# Swapping side chains on a minibinder for an Acidisoma monooxygenase

An aspartate sits on a strand of the antibiotic biosynthesis monooxygenase from Acidisoma, a negative charge between an alanine and a valine. That strand and a neighbouring helical stretch formed the site for a 69-residue minibinder.

The target sequence: MIHVVAILTAKIGHRAALLAALNAVIDDVRAEPGCIEYQPVIDLAHSSVKFGADTLVVIEKWQDQAALDAHNQGDALKTFLEAAKHVLAQADVHLMQAPG

The starting binder: MLSIEEIVEIIRKEMDESLERGGYVNPLIVEYVYGYKMEELFKENGHPLEEMKKRFKELLEEFKKKAAQ

A model of the two together, with the target as the first chain:
């Protein structure tokens, strides 16, 4: 089980366009072999701002490294990046595991 | 008007900062974040895209070596 936190930051004022690009492929990503969870999230309304108005975080779970590698080379990710490249300012992806 | 070398240094610094933040190296993400940004800067400053492709390939090799450490 590999957990992923993908921190995607749009150009100022463009998070809605970034989310739209992701939503266009989200069903395809969720259907990929070994995809257990793939959920975009943002800062909770009315709480202290942590990531900011232009940041979209994706919480992911993948069965194993082979499933994650296939996703990272897959058509759904490429389609998302092609659609999002004009509005995507920064992408930081963190691979994580259960502490034990 | 930015020179080719100034643009290369801007992109190198951003790639190095991404590595300092501990981000996972994914070639598609690196290309679509840093490669596309470099392309935009070359176009905006009147530089040939064949030179951008050559210089970005060099930056990507530098990045891969740093990420492997």
């Amino acid at each position: 089980m590999i957990h992923v936190v993908a921190i995607l930051t749009a150009k100022i004022g463009h998070r809605a366009a970034l989310l739209a690009a992701l939503n266009a492929v989200i069903d395809d990503v969720r259907a990929e072999p070994g995809c257990i969870e793939y959920q975009p999230v943002i800062d909770l309304a009315h709480s202290s701002v942590k990531f900011g108005a232009d940041t979209l975080v994706v919480i992911e779970k993948w069965q194993d490294q082979a499933a994650l590698d296939a996703h990272n080379q897959g058509d759904a990710l490429k389609t998302f990046l092609e659609a999002a490249k004009h509005v995507l300012a920064q992408a930081d992806v963190h691979l994580m595991q259960a502490p034990g | 008007m930015l020179s080719i070398e100034e643009i290369v240094e801007i992109i190198r610094k951003e790639m190095d900062e991404s590595l300092e933040r501990g981000g996972y190296v994914n070639p598609l993400i690196v290309e679509y974040v840093y490669g596309y940004k470099m392309e935009e800067l070359f176009k905006e400053n009147g530089h040939p895209l064949e030179e951008m492709k050559k210089r970005f390939k060099e930056l990507l090799e530098e990045f891969k070596k740093k990420a492997a450490q």

At the start, the aspartate, target D92, formed a salt bridge with R21 on the binder's first helix. A binder loop met target N72, V93 and L95, while the second helix lay along the target from L81 to L88.

A script chose the swaps, applying each set to the best design so far, called the parent sequence. All structures and changes in binding here were predicted, and none was measured.

## Design 1: S18L

The first swap was S to L at position 18, in the binder's first helix, where serine only grazed target A91 and D92. Binding was expected to stay level with the parent sequence, which was retained.

Leucine merely brushed A91, apparently finding little to pack against. Elsewhere, binder Y32 lost its hydrogen bond to target E82 at no evident cost.

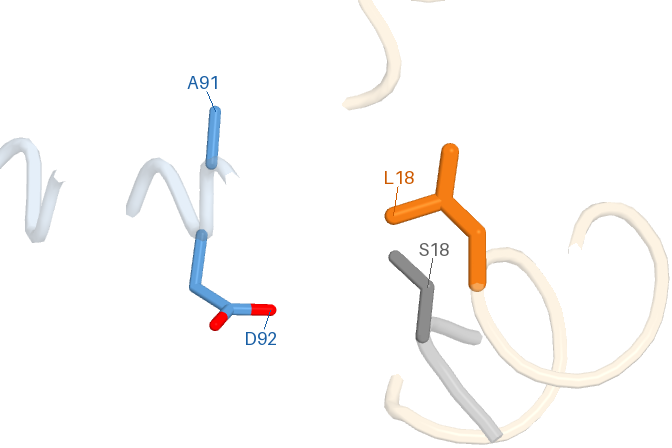
S to L at position 18 beside target A91 and D92, with the old side chain gray, the new one orange and target residues blue. These views use one predicted model apiece and draw its polar contacts as dashes; only those that persist from model to model count as bonds in the text.

## Design 2: S18K

Next came S to K at position 18, replacing the same serine at the fringe of target A91 and D92. It helped predicted binding greatly, and this design became the parent sequence.

K18 formed a salt bridge with D92, and binder N26 gained a hydrogen bond to the backbone of target N72. Lysine probably supplied the reach and positive charge that serine and leucine lacked.

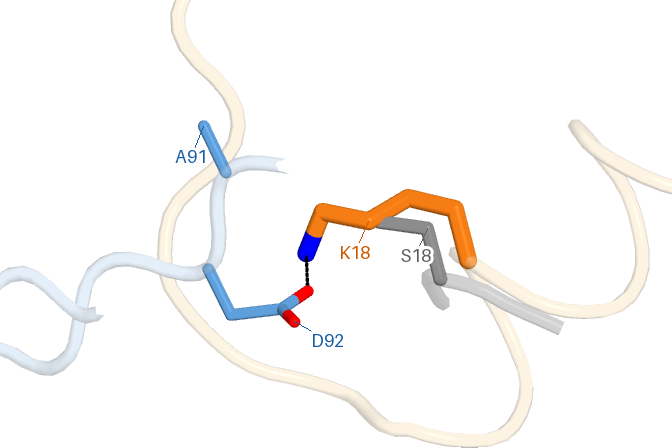
S to K at position 18, with target A91 and D92.

## Design 3: G22S, Y24N, N26D, Y32Q

The loop took G to S at position 22, Y to N at 24 and N to D at 26, and the second helix took Y to Q at 32. G22 had skimmed target H94, Y24 had met N72, V93 and L95, N26 had bonded to N72, and Y32 had rested on L81, E82 and K85. Modelled binding dropped sharply.

No reliable bound arrangement emerged. Removing two aromatic rings may have stripped too much packing, but no single swap could be blamed.

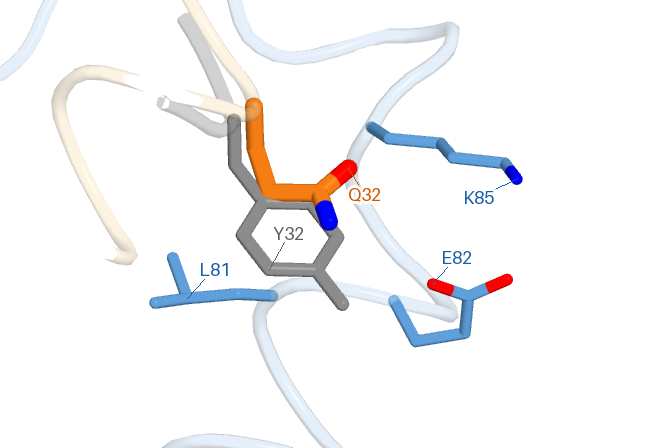
Y to Q at position 32, with target L81, E82 and K85.

## Design 4: Y24Q, E31A

This design paired Y to Q at position 24 with E to A at 31. Y24 had touched target N72, V93 and L95, while E31 had no lasting partner. The variant was predicted to perform on par with the parent sequence and was not kept.

Q24 lost N72 but still lay against V93 and L95, preserving the backbone hydrogen bond to V93. That bond needs no ring, which may explain the tolerance.

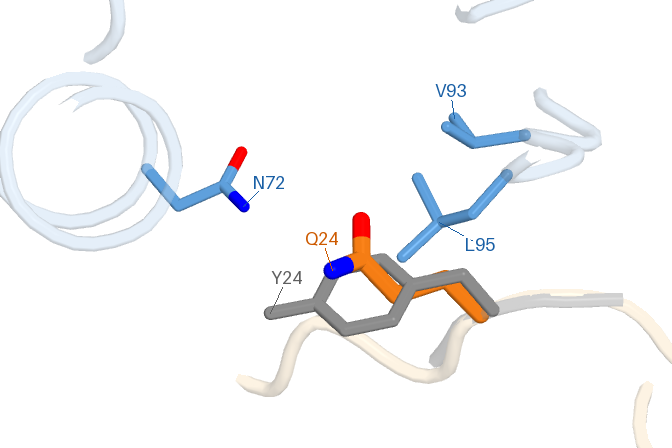
Y to Q at position 24, with target N72, V93 and L95.

## Design 5: K18Y, I29L, Y32F, E40F

The swaps were K to Y at position 18, I to L at 29, Y to F at 32 and E to F at 40. K18 and E40 had formed salt bridges with target D92 and K11, I29 and Y32 had shared L81, and Y32 had bonded to E82. The computed verdict was far worse.

Both bridges and the E82 bond vanished, and L29 contacted target A91 instead of L81. Losing two charge pairs plausibly contributed.

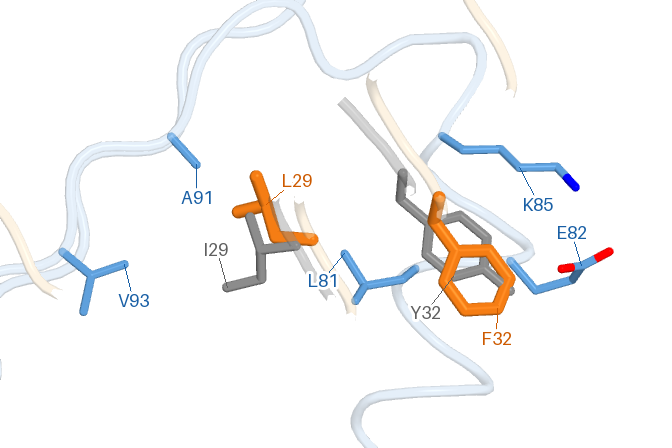
Y to F at position 32 and I to L at 29, with target L81, E82, K85, A91 and V93.

## Design 6: L28M, K43E

The second helix received L to M at position 28 and K to E at 43. L28 had leaned on target K78 and L81, whereas K43 had no regular contact. Binding was expected to increase, and both swaps entered the parent sequence.

M28 kept those partners and added L77, while E43 stayed unengaged. Methionine's longer, flexible chain may fit this helical surface better, although the charge reversal could also have mattered.

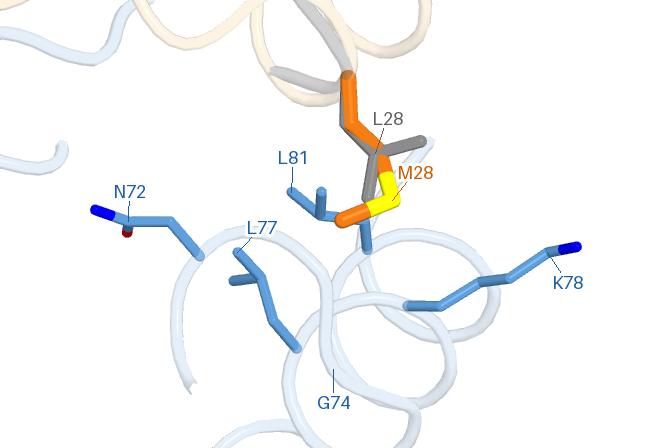
L to M at position 28, with target N72, G74, L77, K78 and L81.

## Design 7: K18R, R21Y, Y24K, E40K

Consider K to R at position 18, R to Y at 21, Y to K at 24 and E to K at 40. K18 and R21 had paired with target D92, Y24 had covered N72, V93 and L95, and E40 had paired with K11. The combination badly hurt predicted binding.

The binder could not be placed with confidence. Possibly the lost charge at 21 and a lysine facing target K11 spoiled the electrostatic match.

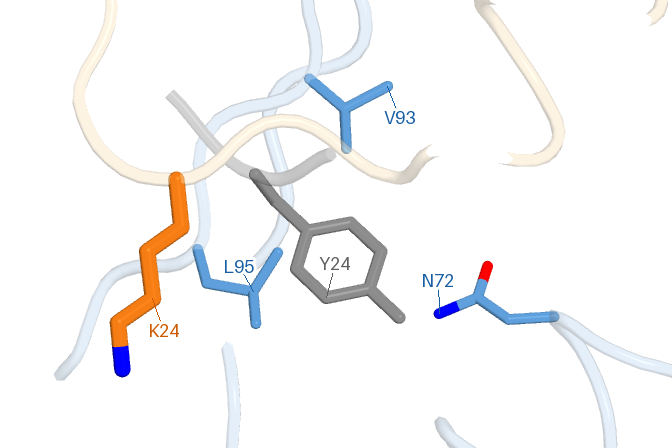
Y to K at position 24, laid onto the earlier design's pose, with target N72, V93 and L95.

## Design 8: Y36E

Y to E at position 36 replaced a second-helix ring that rested on target K85. Modelled binding held steady, and the parent sequence stood.

E36 contacted K85 and H86 and hydrogen-bonded to the latter, while binder R21 lost some packing against target D92. This polar patch seemed to accept an acid as readily as a ring.

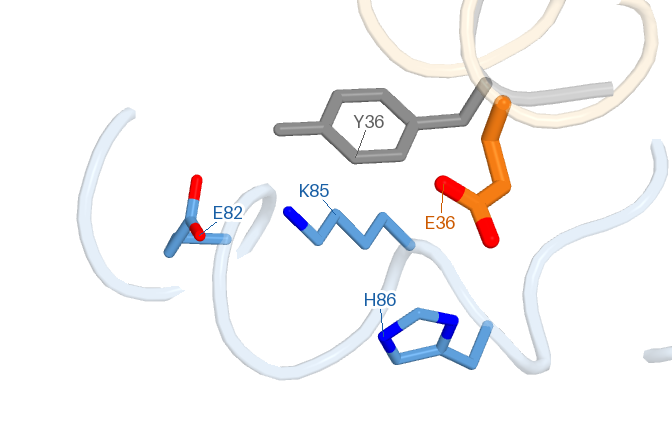
Y to E at position 36, with target E82, K85 and H86.

## Design 9: G23Q, Y24M

Two loop neighbours changed, G to Q at position 23 and Y to M at 24. G23 had brushed target V93 and H94, and Y24 had hydrogen-bonded to N72 and the V93 backbone. The variant was predicted to perform far worse than the parent sequence.

M24 still touched V93 and L95 but made neither bond. Q23 bonded to target D92, and binder R21 lost its packing on Q90 and D92. Replacing the flexible glycine may have reshaped the loop, though neither swap was tested alone.

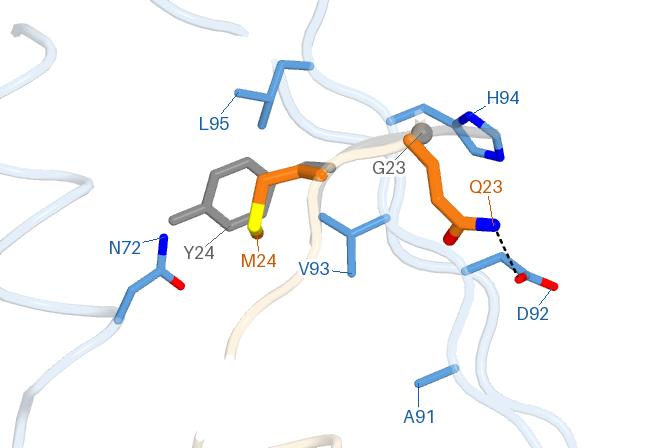
Y to M at position 24 and G to Q at 23, with target N72 and A91 through L95.

## Design 10: K18L, M28P, Y32N, K37Y

This set was K to L at position 18, M to P at 28, Y to N at 32 and K to Y at 37. K18 had bridged to target D92, M28 and Y32 had lined the target helix, and K37 had no consistent partner. The prediction came back much worse.

No trustworthy complex resulted. Leucine cannot form a salt bridge and proline tends to disrupt helices, so several causes were plausible.

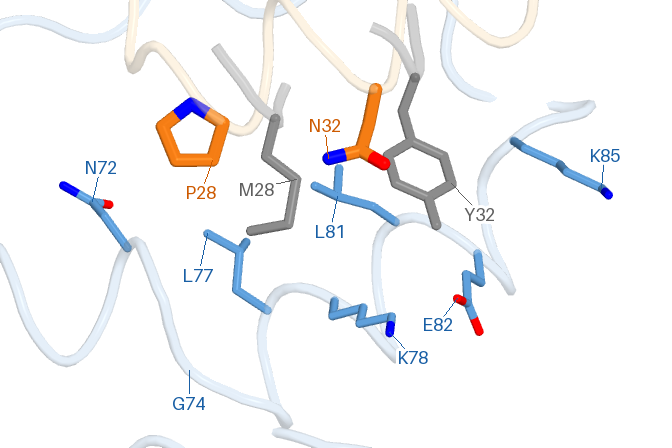
M to P at position 28 and Y to N at 32, with target residues including L77, K78, L81, E82 and K85.

## Design 11: M28V, Y32F

M to V at position 28 came with Y to F at 32. M28 had reached target L77, K78 and L81, and Y32 had covered L81, E82 and K85. Binding was expected to decrease relative to the parent sequence.

V28 only skimmed N72, K78 and L81, while F32 kept the packing without the E82 hydrogen bond. Valine was probably too short, though its effect could not be separated from the lost hydroxyl.

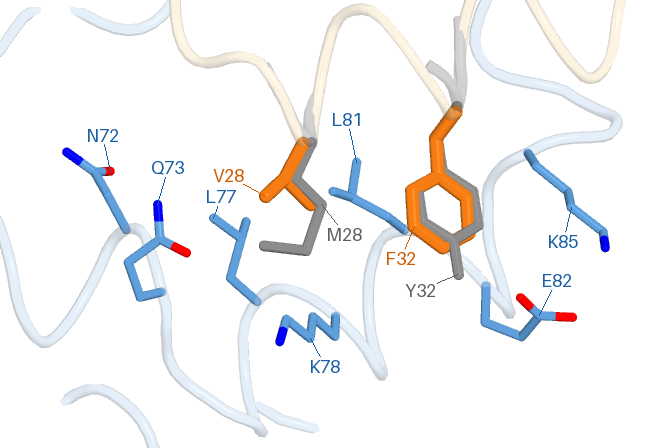
Y to F at position 32 and M to V at 28, with target residues including L77, K78, L81, E82 and K85.

## Design 12: Y32N, Y36F

Take Y to N at position 32 together with Y to F at 36. Both tyrosines had touched target K85, and Y32 had also met L81 and E82. The pair hurt predicted binding.

N32 retained only L81, whereas F36 lay against K85 and H86. Since position 36 had tolerated glutamate, the shrunken side chain at 32 was the likelier cause.

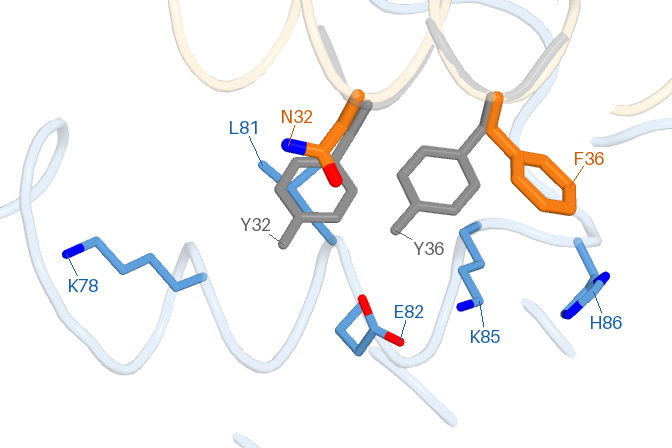
Y to N at position 32 and Y to F at 36, with target K78, L81, E82, K85 and H86.

## Design 13: V30A, E31A, M38L, L60F

The second helix took V to A at position 30, E to A at 31 and M to L at 38, and the third took L to F at 60. None of the old residues had consistently touched the target. Modelled binding rose, and all four swaps joined the parent sequence.

The new residues made no steady contacts either, leaving no direct explanation. However, binder K37 now met target A89 and bonded to its backbone, and N26 gained another bond to N72, while R21 lost some packing on D92. The helices may have settled differently.

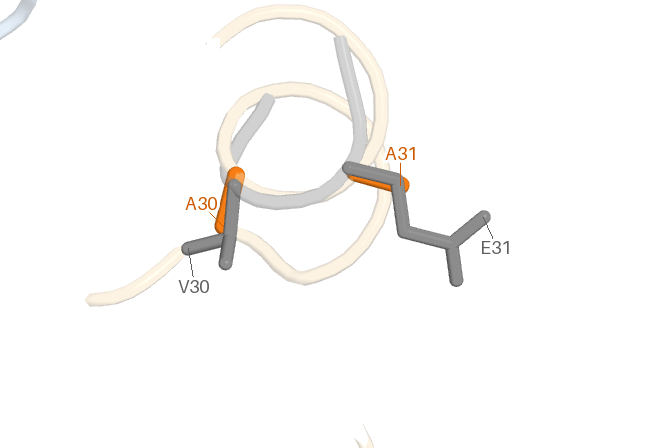
V to A at position 30 and E to A at 31, with no target residue near enough to draw.

## Design 14: R21E, Y24W, Y32W, Y36L

Here the swaps were R to E at position 21, Y to W at both 24 and 32, and Y to L at 36. R21 had engaged target Q90 and D92, Y24 had met V93 and L95, and the other tyrosines had covered L81, E82, K85 and H86. Predicted performance fell far below the parent sequence.

The binder's placement became uncertain. Glutamate may have repelled D92, and the tryptophans may have crowded the interface.

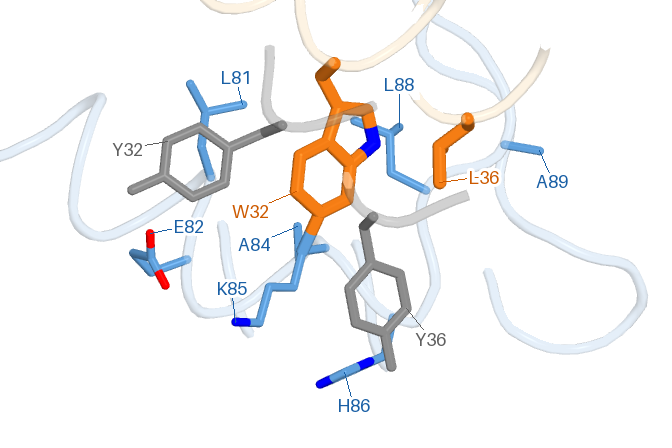
Y to W at position 32 and Y to L at 36, with target residues including L81, E82, K85 and H86.

## Design 15: V33F

V to F at position 33 enlarged a second-helix residue nestled against target L88. The computed result was far worse.

F33 reached L88, A89 and Q90, but binder Y32 lost its E82 bond and K85 packing, and K37 lost its packing on A89. The ring probably wedged its neighbours away from the target.

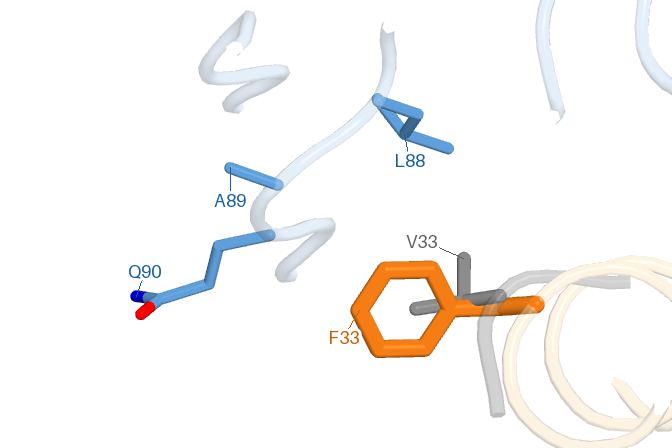
V to F at position 33, with target L88, A89 and Q90.

## Design 16: R21N

R to N at position 21 replaced the first-helix arginine that lay on target Q90 and bridged to D92. Binding was expected to decrease steeply.

N21 had no stable target contact, and binder K37 lost its packing on A89. New hydrogen bonds from binder K18 and Y24 did not compensate, suggesting that this position needed arginine's length and charge.

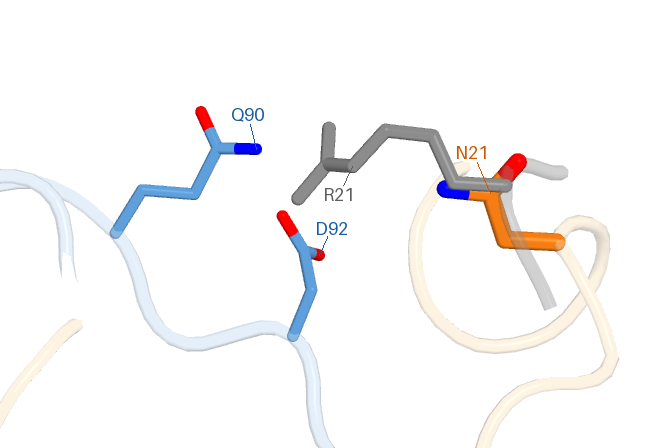
R to N at position 21, with target Q90 and D92.

## Design 17: Y24E, M28D, Y32F, E40D

This design combined Y to E at position 24, M to D at 28, Y to F at 32 and E to D at 40. Y24 had met target V93 and L95, M28 and Y32 had lined the helical stretch from Q73 to K85, and E40 had paired with K11. Together, the swaps severely hurt predicted binding.

E24 and D40 preserved their contacts and F32 its packing, but D28 hardly reached L81. The E82 bond disappeared, as did both bonds from binder N26 to N72. A short acid was probably a poor match for the target's leucines.

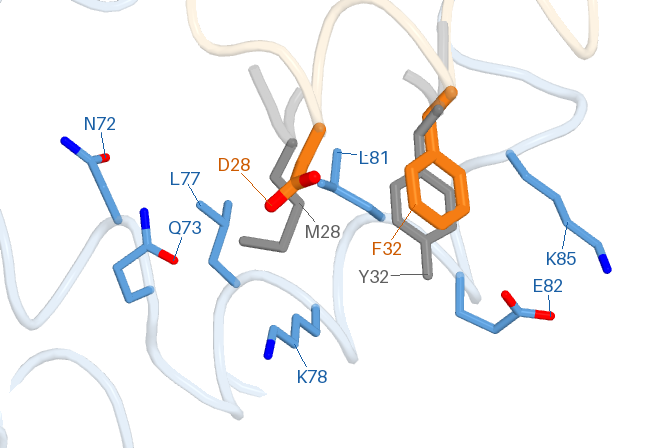
Y to F at position 32 and M to D at 28, with target N72, Q73, L77, K78, L81, E82 and K85.

## Design 18: Y24F

Y to F at position 24 removed the hydroxyl from the loop residue lying on target V93 and L95. Modelled binding held steady, so tyrosine stayed.

F24 kept both contacts and the backbone bond to V93, and also touched N72. The hydroxyl appeared dispensable.

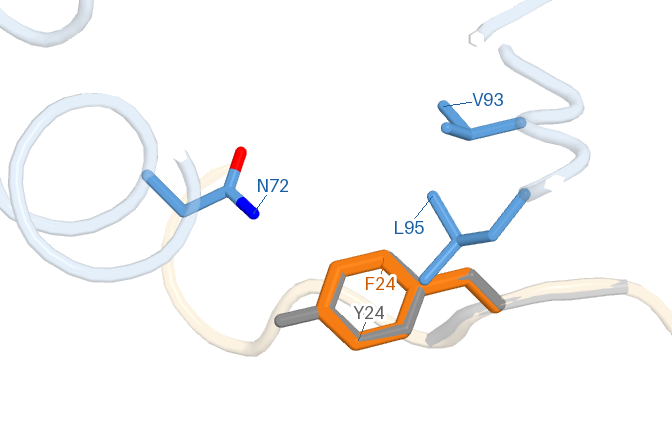
Y to F at position 24, with target N72, V93 and L95.

## What this target wants

The best overall was design 13, predicted to bind far better than the start. It carried K18, M28, A30, A31, L38, E43 and F60.

Its sequence: MLSIEEIVEIIRKEMDEKLERGGYVNPMIAAYVYGYKLEELFEENGHPLEEMKKRFKELFEEFKKKAAQ

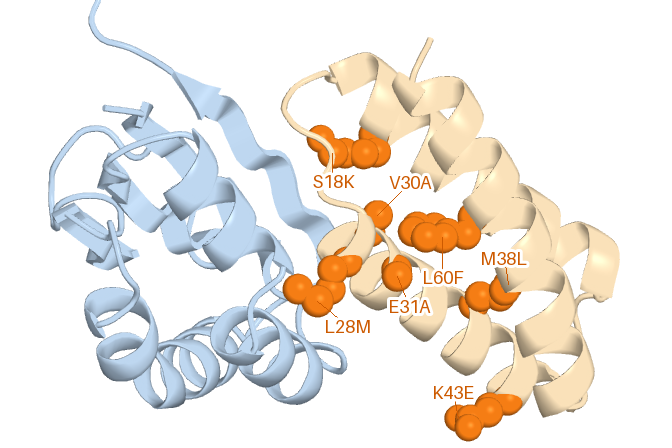
The final complex, with the target pale blue, the binder pale orange and side chains that differ from the start as orange spheres.

Along the target's strand, the predictions favored two long, positive side chains facing D92, binder K18 and R21, each supported by a single swap. They also favored a loop pairing its backbone with target V93. Tyrosine, phenylalanine or glutamine served at binder position 24, with G23 beside it and N26 bonding to target N72.

Along the target's helix, they favored a long hydrophobic residue at binder position 28, an aromatic ring at 32 and a compact side chain at 33, although the evidence for 28 and 32 came from combined swaps. Position 36 was more forgiving. The best design also placed I29 on target L81, K37 on A89 and E40 opposite K11, and benefited from a set of swaps outside the interface.

The predictions argued against removing positive charge near D92, adding bulk at 33, and combinations that shortened 28 or 32 or broke the loop's backbone pairing.